Varying an antibody against a bacterial nucleotidyl transferase domain

The target is a bacterial polymerase nucleotidyl transferase domain-containing protein: MTSQDQTLVELPLSEPQLAAISRACRQHHVARLYLFGSLLRPDYRPGASDIDLLVEFQTLQPTELVDAYFGLEEQLTDSLGTEVDLVMATARRNPIVQADIDATKQLLYAA

The starting antibody Fv, with VH and VL each numbered sequentially: VH: QVQLVQSGAEVKKPGASVKVSCKAFGYNVLFYYVHWVRQAPGQGLEWVGWIAFHNGRTNYAQKFQGRVTMTRDTSISTAYMELSRLRSDDTAVYYCARQSILPPYDIIWGQGTMVTVSS VL: DIQMTQSPSSVSASVGDRVTIACRASESIRYDLNWYQQRPGKAPQLLIYAIISLESGVPSRFSGSGSGTDFTLTINSLQPEDFATYYCQQDERRPWTFGGGTKLEIK

Modelled complex:
């Protein structure tokens, strides 16, 4: 029996890293978190490249959103051992940036 | 409406240290990076490094590793850059630049601090 | 390190002219390519970020273009206040690096 499993792009993150991401997302009221950009590319350089993440938060009051953003950024940086570039899904951005996000994004967490 | 005001010009001898301050004025305490960029007289711009203001993490260009220290004091909205073991080719204007990591993602520059290293 | 090479190093032009400034990166850049203007004795000011996006308050006569390793700043219909030095800058990978600058002078 041959497998028909058309595995999507394998995430370049370990199981412990994925678990840590899930914990951080639950703790900081994340609705969805996506990986995009350079980590999904062959030119990624640890220590020189940020990990690009696109975040949608659950419905939060403005002061809660600031705390969630800061807390999530700090916890993910600590867990992943490198700087993260945390981009809000609701932020306006130019079509070049949006096209890169759309072409590369991979879901990491959904509440 | 944030303004960055840097400390005044400094004249130093080779081997000394200098500490430049960068104080933010105006309303709004957000997550941001403070970059330090220098410009030697008549020359272009050179990135020294940054400090993440919210948690104090730093990243220095390799050229400055071991001679530069960036710190901040959140209670007075001030970032600092200290450069040690000064030499004549450290003579430059040193700029701080604040880069917001939340919308509207703006960058704001200080006025620059002239550091002159001469014997 | 990503090296940024600007050309020309200087250009002479008249008010009303169209000027282009080229910037080449030593490695491919997704979109973290910025342009700065610096007037003598002043701090640099961001003009364009993410290749094409104008910073708030920047006149529409400024535009950016390019992809991969090759990028261009275009200034249409030069005004007296546009005579300054222009730098490209990448913030894709640390260390952040600037081009050598292009000095735009009045003819």
């Amino acid at each position: 029996m041959t497998s028909q499993d058309q595995t999507l792009v394998e995430l370049p993150l370990s199981e412990p890293q994925l678990a840590a991401i899930s914990r951080a997302c639950r703790q900081h009221h994340v609705a969805r978190l996506y990986l995009f950009g350079s980590l999904l590319r062959p030119d990624y350089r640890p220590g020189a490249s940020d990990i690009d993440l696109l975040v949608e938060f659950q419905t939060l009051q403005p002061t809660e959103l600031v705390d969630a953003y800061f807390g999530l950024e700090e916890q993910l940086t600590d867990s992943l051992g490198t700087e993260v570039d945390l981009v809000m899904a609701t932020a306006r951005r130019n079509p070049i940036v949006q096209a890169d996000i759309d072409a590369t994004k991979q879901l990491l967490y959904a509440a | 409406q944030v303004q960055l005001v840097q400390s005044g010009a400094e004249v130093k001898k080779p081997g000394a240290s200098v500490k430049v301050s960068c104080k933010a004025f105006g309303y709004n305490v957000l997550f941001y990076y403070v970059h330090w960029v220098r410009q030697a007289p008549g020359q272009g711009l050179e990135w020294v490094g940054w400090i993440a203001f919210h948690n104090g993490r730093t990243n220095y260009a390799q050229k400055f590793q071991g001679r530069v220290t960036m710190t901040r004091d959140t209670s007075i909205s001030t970032a600092y850059m200290e450069l040690s073991r000064l030499r004549s080719d450290d003579t430059a204007v040193y700029y701080c630049a604040r880069q917001s990591i939340l919308p509207p993602y703006d960058i704001i520059w200080g006025q620059g601090t002239m550091v002159t290293v001469s014997s | 390190d990503i090296q940024m090479t600007q050309s020309p190093s200087s250009v002479s032009a008249s008010v009303g002219d169209r000027v282009t400034i080229a910037c080449r990166a030593s490695e491919s850049i997704r979109y973290d390519l910025n342009w700065y203007q610096q007037r003598p004795g002043k701090a640099p000011q961001l003009l364009i970020y993410a290749i094409i996006s104008l910073e708030s308050g920047v006149p529409s006569r400024f535009s950016g273009s390019g992809s991969g390793t090759d990028f261009t700043l275009t200034i249409n219909s030069l005004q007296p206040e546009d005579f300054a030095t222009y730098y490209c800058q990448q913030d894709e990978r640390r260390p952040w690096t600037f081009g050598g600058g292009t000095k735009l002078e009045i003819k």

All structures here, and all verdicts on whether binding rises, falls or holds, are computed rather than measured.

1. Does putting threonine in place of VL Ile52, tyrosine in place of VL Ser53 and alanine in place of VL Glu92 tend to improve or spoil binding? It is predicted to spoil it badly. Originally, VL Ile52 rests against target Asn94, Pro95 and Ile96, VL Ser53 hydrogen-bonds to target Asn94, and VL Glu92 grazes target Ala48. The variant cannot be placed reliably, so disruption around target Asn94 is only a plausible explanation.

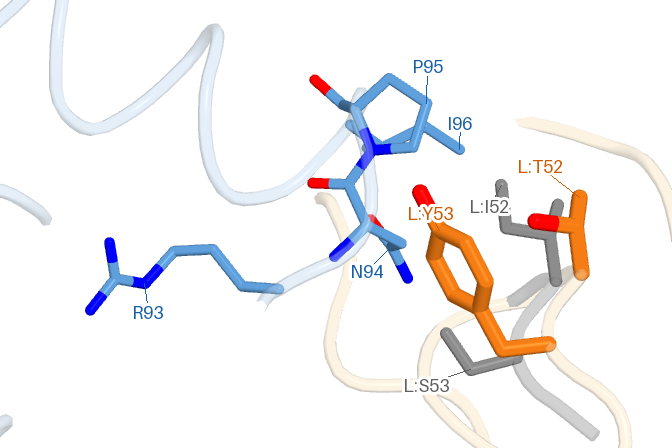
Threonine in place of VL Ile52 and tyrosine in place of VL Ser53, overlaid on the earlier pose near target Asn94 and Ile96, with old side chains gray, new ones orange and target residues blue. Each close-up shows one of several predicted models, with close polar atoms joined by dashes; some don't hold up in repeat predictions, and the text doesn't count them.

2. How does arginine in place of VH Tyr33 affect the bound state? The modelled complex is stabilised, and this variant becomes the baseline. The tyrosine only brushes target Glu73, Glu83 and Val84, whereas arginine forms a salt bridge with Glu83. A positive charge probably suits this acidic patch well enough to outweigh the lost packing of VH Ile101 against target Tyr69.

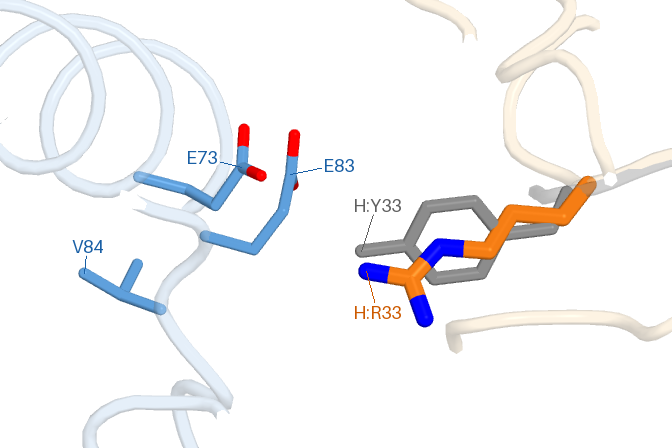
Arginine in place of VH Tyr33, near target Glu73, Glu83 and Val84.

3. Does the antibody bind better with tyrosine in place of VH Phe31, aspartate in place of VH Pro103 and lysine in place of VL Asp32? Yes, predicted binding goes up, and all three mutations are kept. VH Tyr31 retains target Val66 but leaves Phe70 for Pro62, hydrogen-bonding to its backbone. VL Lys32 pairs with target Asp85, where aspartate had no lasting partner. VH position 103 has no steady contact either way, and VH Arg33 switches from target Glu83 to Glu73. The charge reversal in VL looks useful, but its share cannot be separated.

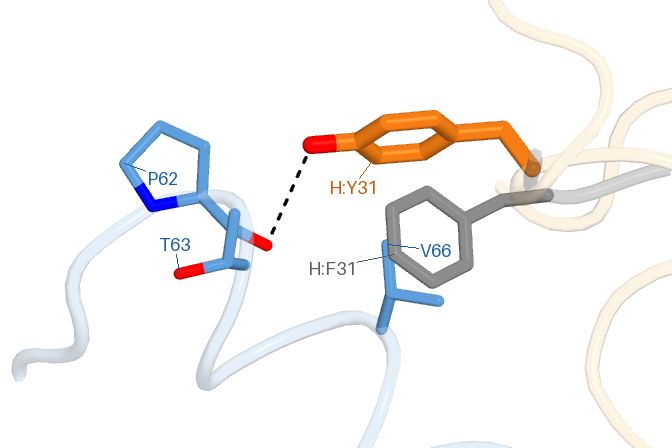
Tyrosine in place of VH Phe31, near target Pro62 and Val66, with the old binder overlaid on the new pose.

4. If the baseline acquires tyrosine in place of VH Arg33, arginine in place of VH Asn55 and lysine in place of VL Arg94, which way does binding move? Upward, by prediction, making this the new baseline. VH Tyr33 trades the salt bridge to target Glu73 for packing against Tyr69 and Phe70. VH Arg55 lies against target Phe70 and pairs with Glu74, both of which asparagine hardly reached. VL Lys94 keeps the bridge to target Asp50 but loses Glu83. Together, the mutations may cover the neighbouring aromatic and acidic surfaces better.

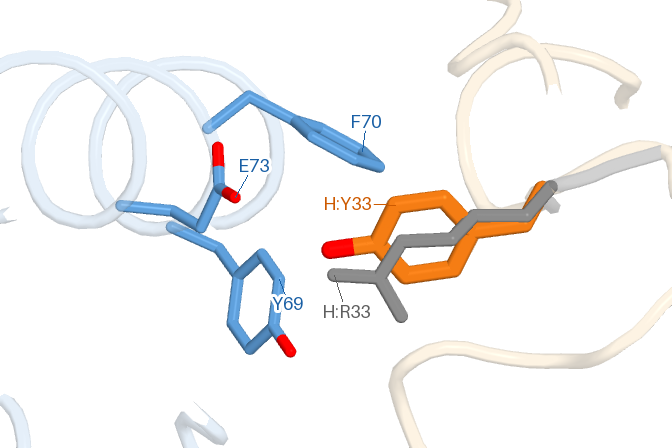
Tyrosine in place of VH Arg33, near target Tyr69, Phe70 and Glu73.

5. Is aspartate in place of VL Glu27 helpful, harmful or neutral? Neutral in the prediction, so the baseline stays. The shorter acid loses the salt bridge to target Arg45, suggesting that this pairing contributes little.

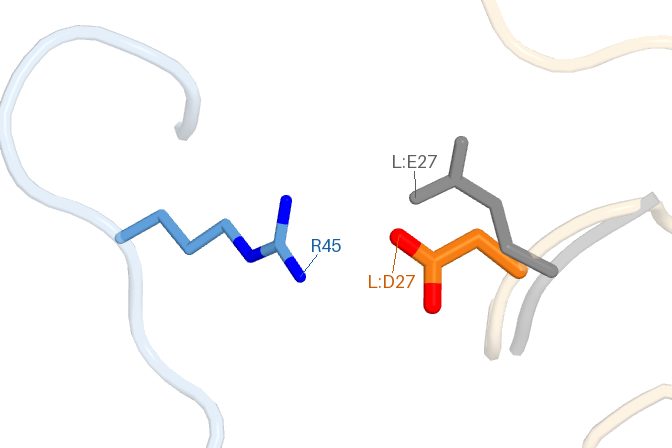
Aspartate in place of VL Glu27, near target Arg45.

6. Would asparagine in place of VH Arg55, glutamate in place of VH Leu102 and arginine in place of VL Lys94 improve or spoil binding? They are expected to spoil it and are dropped. VH Asn55 gives up the bridge to target Glu74 and the packing against Phe70, while VH Tyr31 loses target Pro62 and Val66. VH Glu102 meets target Leu65 more closely than leucine did, and VL Arg94 regains target Glu83, but these gains apparently do not compensate.

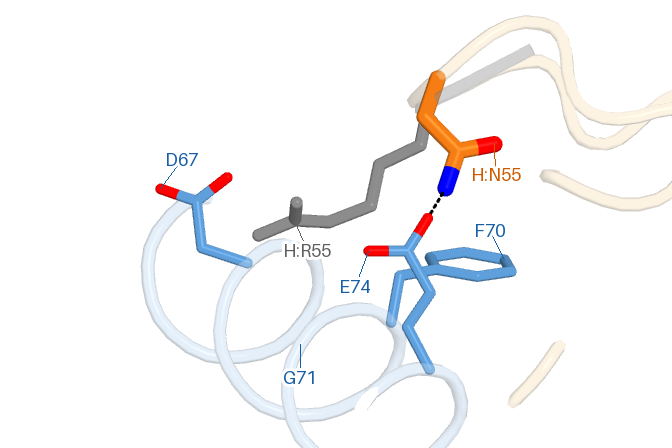
Asparagine in place of VH Arg55, near target Phe70 and Glu74.

7. What happens to the bound state with histidine in place of VL Arg30, tryptophan in place of VL Tyr49 and asparagine in place of VL Lys94? Its computed stability is about the same, and the baseline stands. VL His30 exchanges salt bridges to target Asp52 and Asp100 for hydrogen bonds to Arg41 and Asp43, and VL Asn94 loses target Asp50. In the framework, VL Trp49 extends the packing from target Arg92 to target Arg93 and Asn94. Gains and losses may cancel.

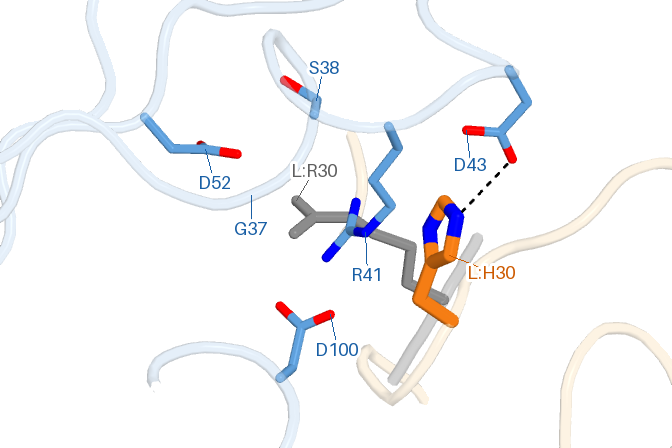
Histidine in place of VL Arg30, near target Arg41, Asp43, Asp52 and Asp100.

8. Does tyrosine in place of VH Trp50 strengthen binding? No, predicted binding stays about level, and tryptophan remains. The new hydroxyl hydrogen-bonds to target Glu83, which tryptophan only skims. Meanwhile VH Tyr33 shifts from target Tyr69 to Glu73, and packing against target Pro62 and Thr77 is lost, perhaps offsetting the gain.

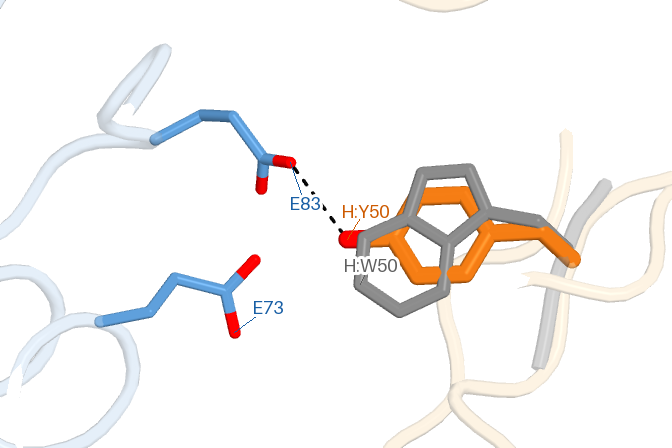
Tyrosine in place of VH Trp50, near target Glu73 and Glu83.

9. Where would binding move with tyrosine in place of VL Ala50? Probably nowhere: the prediction is flat, and alanine stays. The backbone hydrogen bond to target Asn94 survives, and the ring adds packing against Asn94 and Val97. There seems to be room for bulk, although VL Lys32 loses target Asp52 and VH Arg55 loses target Phe70.

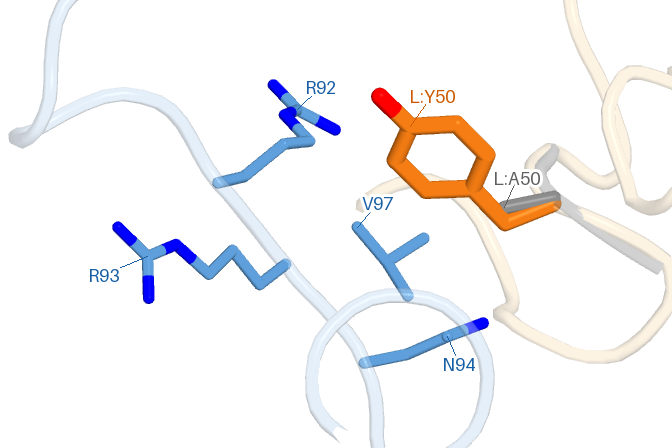
Tyrosine in place of VL Ala50, near target Asn94 and Val97.

10. How would you rate leucine in place of VH Tyr32, valine in place of VH Tyr33 and leucine in place of VH Arg57? The combination hurts predicted binding and is set aside. VH Leu57 lies against target Phe70 and Glu74 but cannot replace arginine's salt bridges to Glu73 and Glu83. VH Val33 loses target Tyr69 and scarcely reaches Phe70, and VH Leu32 loses a marginal touch on that same ring. Lost charge pairing and lost aromatic packing may both matter.

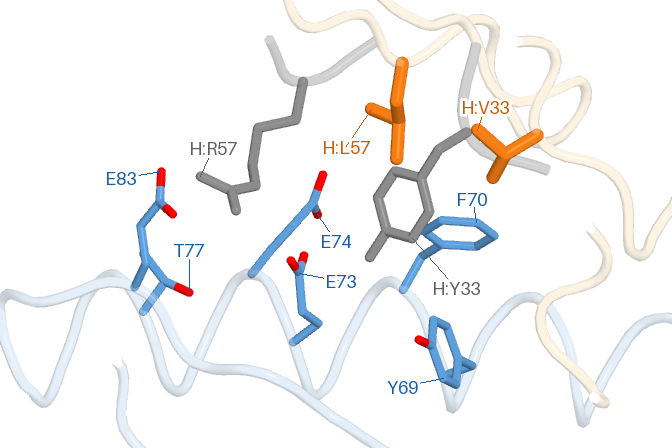
Leucine in place of VH Arg57 and valine in place of VH Tyr33, near target Tyr69, Phe70, Glu73 and Glu83.

11. Do leucine in place of VH Ile101, lysine in place of VL Arg30 and arginine in place of VL Ser53 tend to improve or spoil binding? They spoil it severely in the prediction, so none is kept. In the baseline, VH Ile101 sits against target Tyr69 and Phe70, VL Arg30 pairs with target Asp52 and Asp100, and VL Ser53 hydrogen-bonds to target Asn94. No dependable arrangement emerges for the variant. As in variant 1, a bulky residue replaces VL Ser53, which casts suspicion on that position without isolating it.

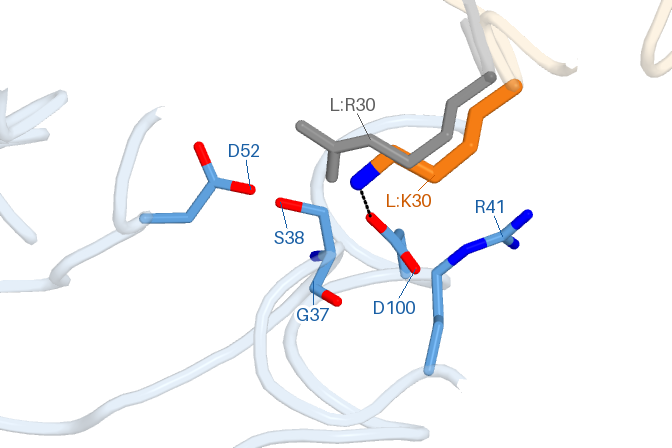
Lysine in place of VL Arg30, near target Asp52 and Asp100.

12. How does the bound state respond to aspartate in place of VH Tyr32, asparagine in place of VH Pro104 and threonine in place of VL Glu27? Its modelled stability is essentially unaltered, and the baseline holds. Both VH positions make only glancing contact before and after, at target Phe70 and around Ala91 respectively. VL Thr27 loses the bridge to target Arg45, which again appears dispensable.

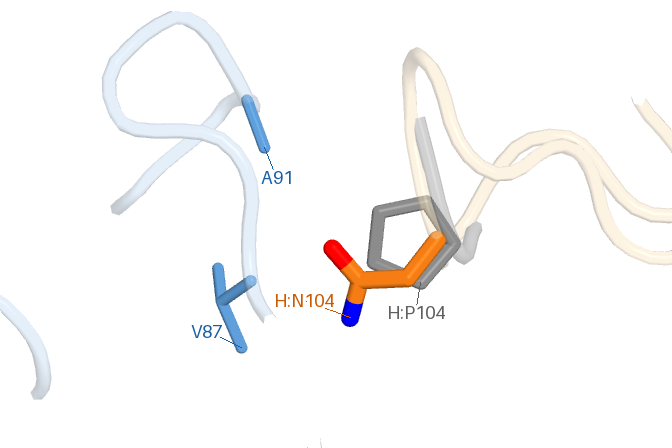
Asparagine in place of VH Pro104, near target Val87 and Ala91.

13. Is binding better with tryptophan in place of VH Ile101, aspartate in place of VL Glu55 and phenylalanine in place of VL Arg93? No, it is predicted to be far worse, and the variant is discarded. VH Trp101 spreads beyond target Tyr69 and Phe70 onto Leu65 and Val66, but VH Tyr31 loses target Pro62 and VH Tyr33 loses target Tyr69, possibly through crowding. VL Asp55 drops the salt bridge to target Arg92. VL Phe93 removes a like charge near target Arg45 but forfeits the hydrogen bond to the backbone of Ala48. The added hydrophobic contact seems a poor exchange.

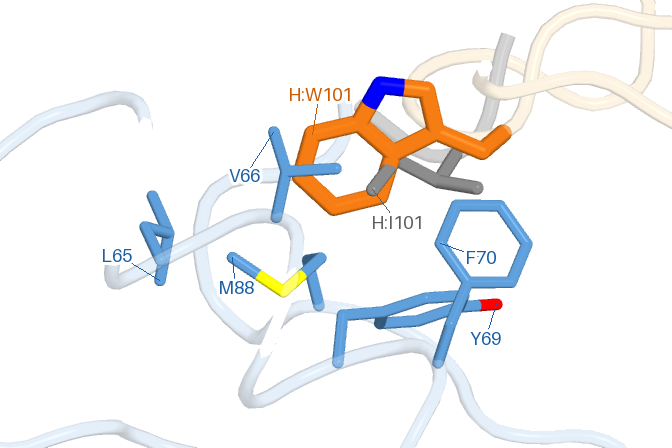
Tryptophan in place of VH Ile101, near target Leu65, Val66, Tyr69 and Phe70.

14. Suppose the baseline takes leucine in place of VH Tyr33, arginine in place of VH Leu102 and leucine in place of VL Ile52: where does binding go? Downward, by prediction, so the baseline is retained. VH Leu33 keeps target Phe70 but loses Tyr69, and VL Leu52 keeps target Ile96 but loses Asn94. VH Arg102, like leucine, only skims target Leu65, Met88 and Ala91, which offer its charge no partner. Thinner packing may be responsible, along with the lost bridge from VL Lys94 to target Asp50.

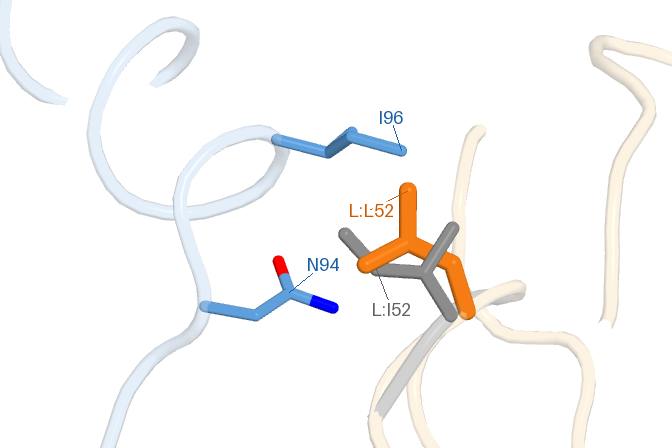
Leucine in place of VL Ile52, near target Asn94 and Ile96.

15. Do glycine in place of VH Ile101, arginine in place of VL Lys32 and methionine in place of VL Arg93 help, hurt or do neither? They hurt computed binding and are not adopted. Lacking a side chain, VH Gly101 nearly loses contact with target Tyr69 and Phe70. VL Met93 rests against target Arg45 and Ala48 without arginine's hydrogen bond. Since VL Arg32 preserves the bridges to target Asp52 and Asp85, the other mutations are likelier causes.

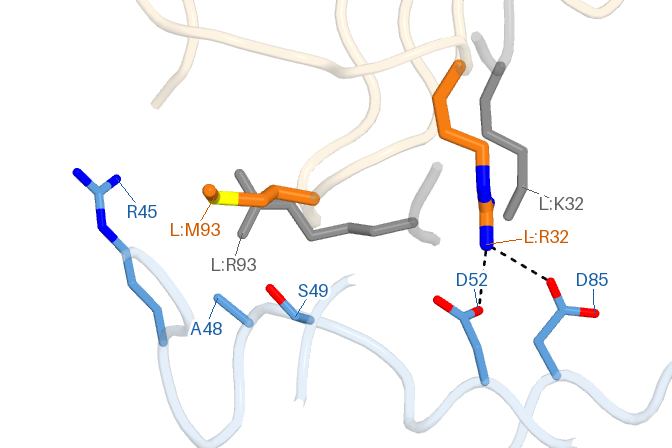
Methionine in place of VL Arg93 and arginine in place of VL Lys32, near target Arg45, Ala48, Asp52 and Asp85.

16. Does phenylalanine in place of VH Tyr31 improve or spoil binding? It seems to do neither in the prediction, and tyrosine stays. The ring still lies against target Pro62 and Val66, so the missing hydrogen bond to the Pro62 backbone appears to be worth little.

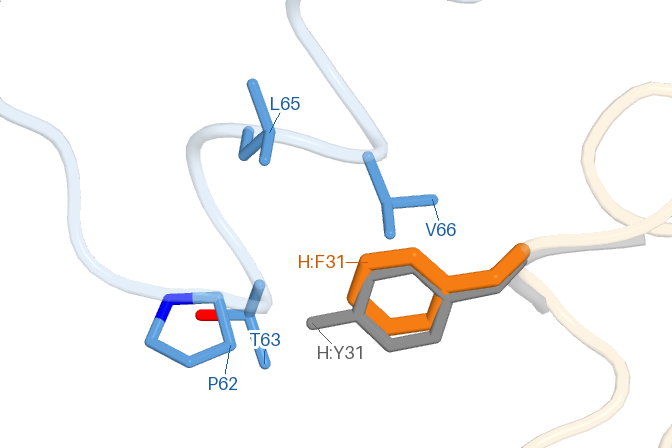
Phenylalanine in place of VH Tyr31, near target Pro62 and Val66.

17. How would you characterise the impact of tyrosine in place of VH His54? The modelled bound state is about as stable, and histidine is retained. Either ring packs against target Val66, Asp67 and Phe70 and hydrogen-bonds to Asp67, so these polar aromatics seem to do the same job.

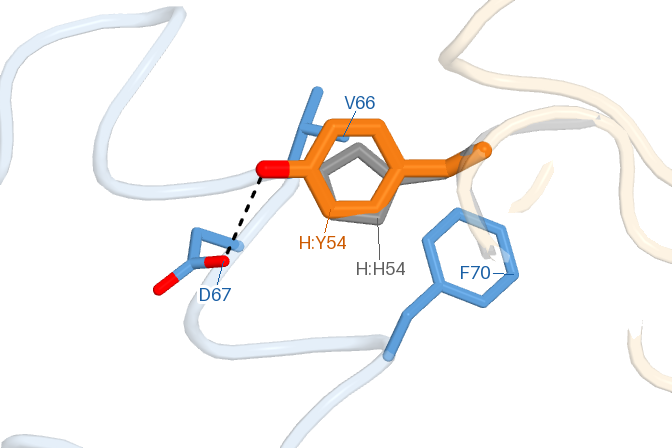
Tyrosine in place of VH His54, near target Val66, Asp67 and Phe70.

18. Which way would binding move with glycine in place of VH Val34, asparagine in place of VH Asp103 and glutamate in place of VH Asp106? Downward, the prediction says, and the baseline is unchanged. Neutral VH Asn103 loses the salt bridge to target Arg92, VH Glu106 loses a faint contact with it, and the backbone of VH Tyr105 no longer hydrogen-bonds to it. A looser hold on that arginine is a reasonable explanation. VH position 34 makes no lasting contact, though glycine could unsettle its loop.

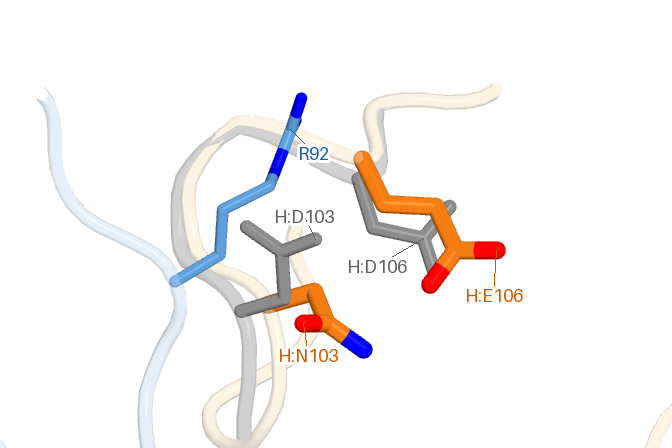
Asparagine in place of VH Asp103 and glutamate in place of VH Asp106, near target Arg92.

The best design overall is variant 4, predicted to bind far better than the start: VH: QVQLVQSGAEVKKPGASVKVSCKAFGYNVLYYYVHWVRQAPGQGLEWVGWIAFHRGRTNYAQKFQGRVTMTRDTSISTAYMELSRLRSDDTAVYYCARQSILDPYDIIWGQGTMVTVSS VL: DIQMTQSPSSVSASVGDRVTIACRASESIRYKLNWYQQRPGKAPQLLIYAIISLESGVPSRFSGSGSGTDFTLTINSLQPEDFATYYCQQDERKPWTFGGGTKLEIK

It differs from the start by carrying VH Tyr31, Arg55 and Asp103, and VL Lys32 and Lys94. Its interface is modelled with confidence.

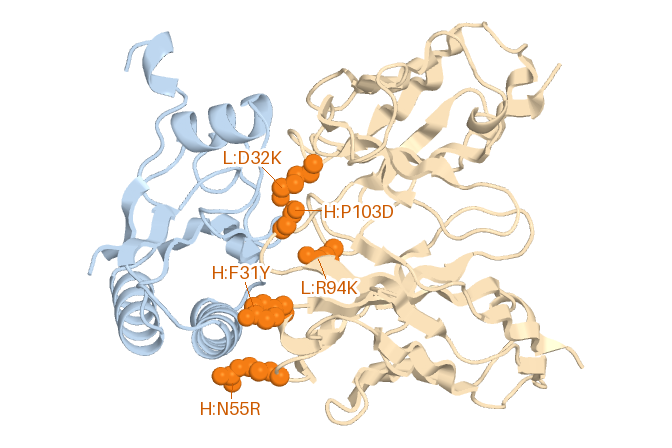
The whole final complex, with the target pale blue, the binder pale orange and side chains that differ from the start as orange spheres.

Against this target, the predictions favor positive side chains facing its acidic patches. VH Arg55 and Arg57 meet target Glu73, Glu74 and Glu83, while VL Arg30, Lys32 and Lys94 meet target Asp50, Asp52, Asp85 and Asp100, although VL Arg30 and Lys94 can be replaced in at least one combination. Target Arg92 calls for the opposite charge, supplied by VH Asp103 and VL Glu55.

They also favor well-fitted packing along the target helix bearing Val66, Tyr69 and Phe70: an aromatic ring at VH 31, a polar aromatic at VH 54 and isoleucine at VH 101. VH 33 depends on context, with arginine preferred at the start and tyrosine present in the best design. Around target Asn94 and Ile96, the preference is for keeping VL Ile52 and the small, polar VL Ser53. VL 27, VL 50 and VH 50 tolerate the replacements tried, without predicted gain.

The predictions argue against bulk at VL 53, glycine or tryptophan at VH 101, aliphatic residues at VH 33, charges at VH 102, hydrophobic replacements for VL Arg93, and removing the partners of target Glu73, Glu74 or Arg92. Each of these cautions comes from combined mutations, so none is established for a single position alone.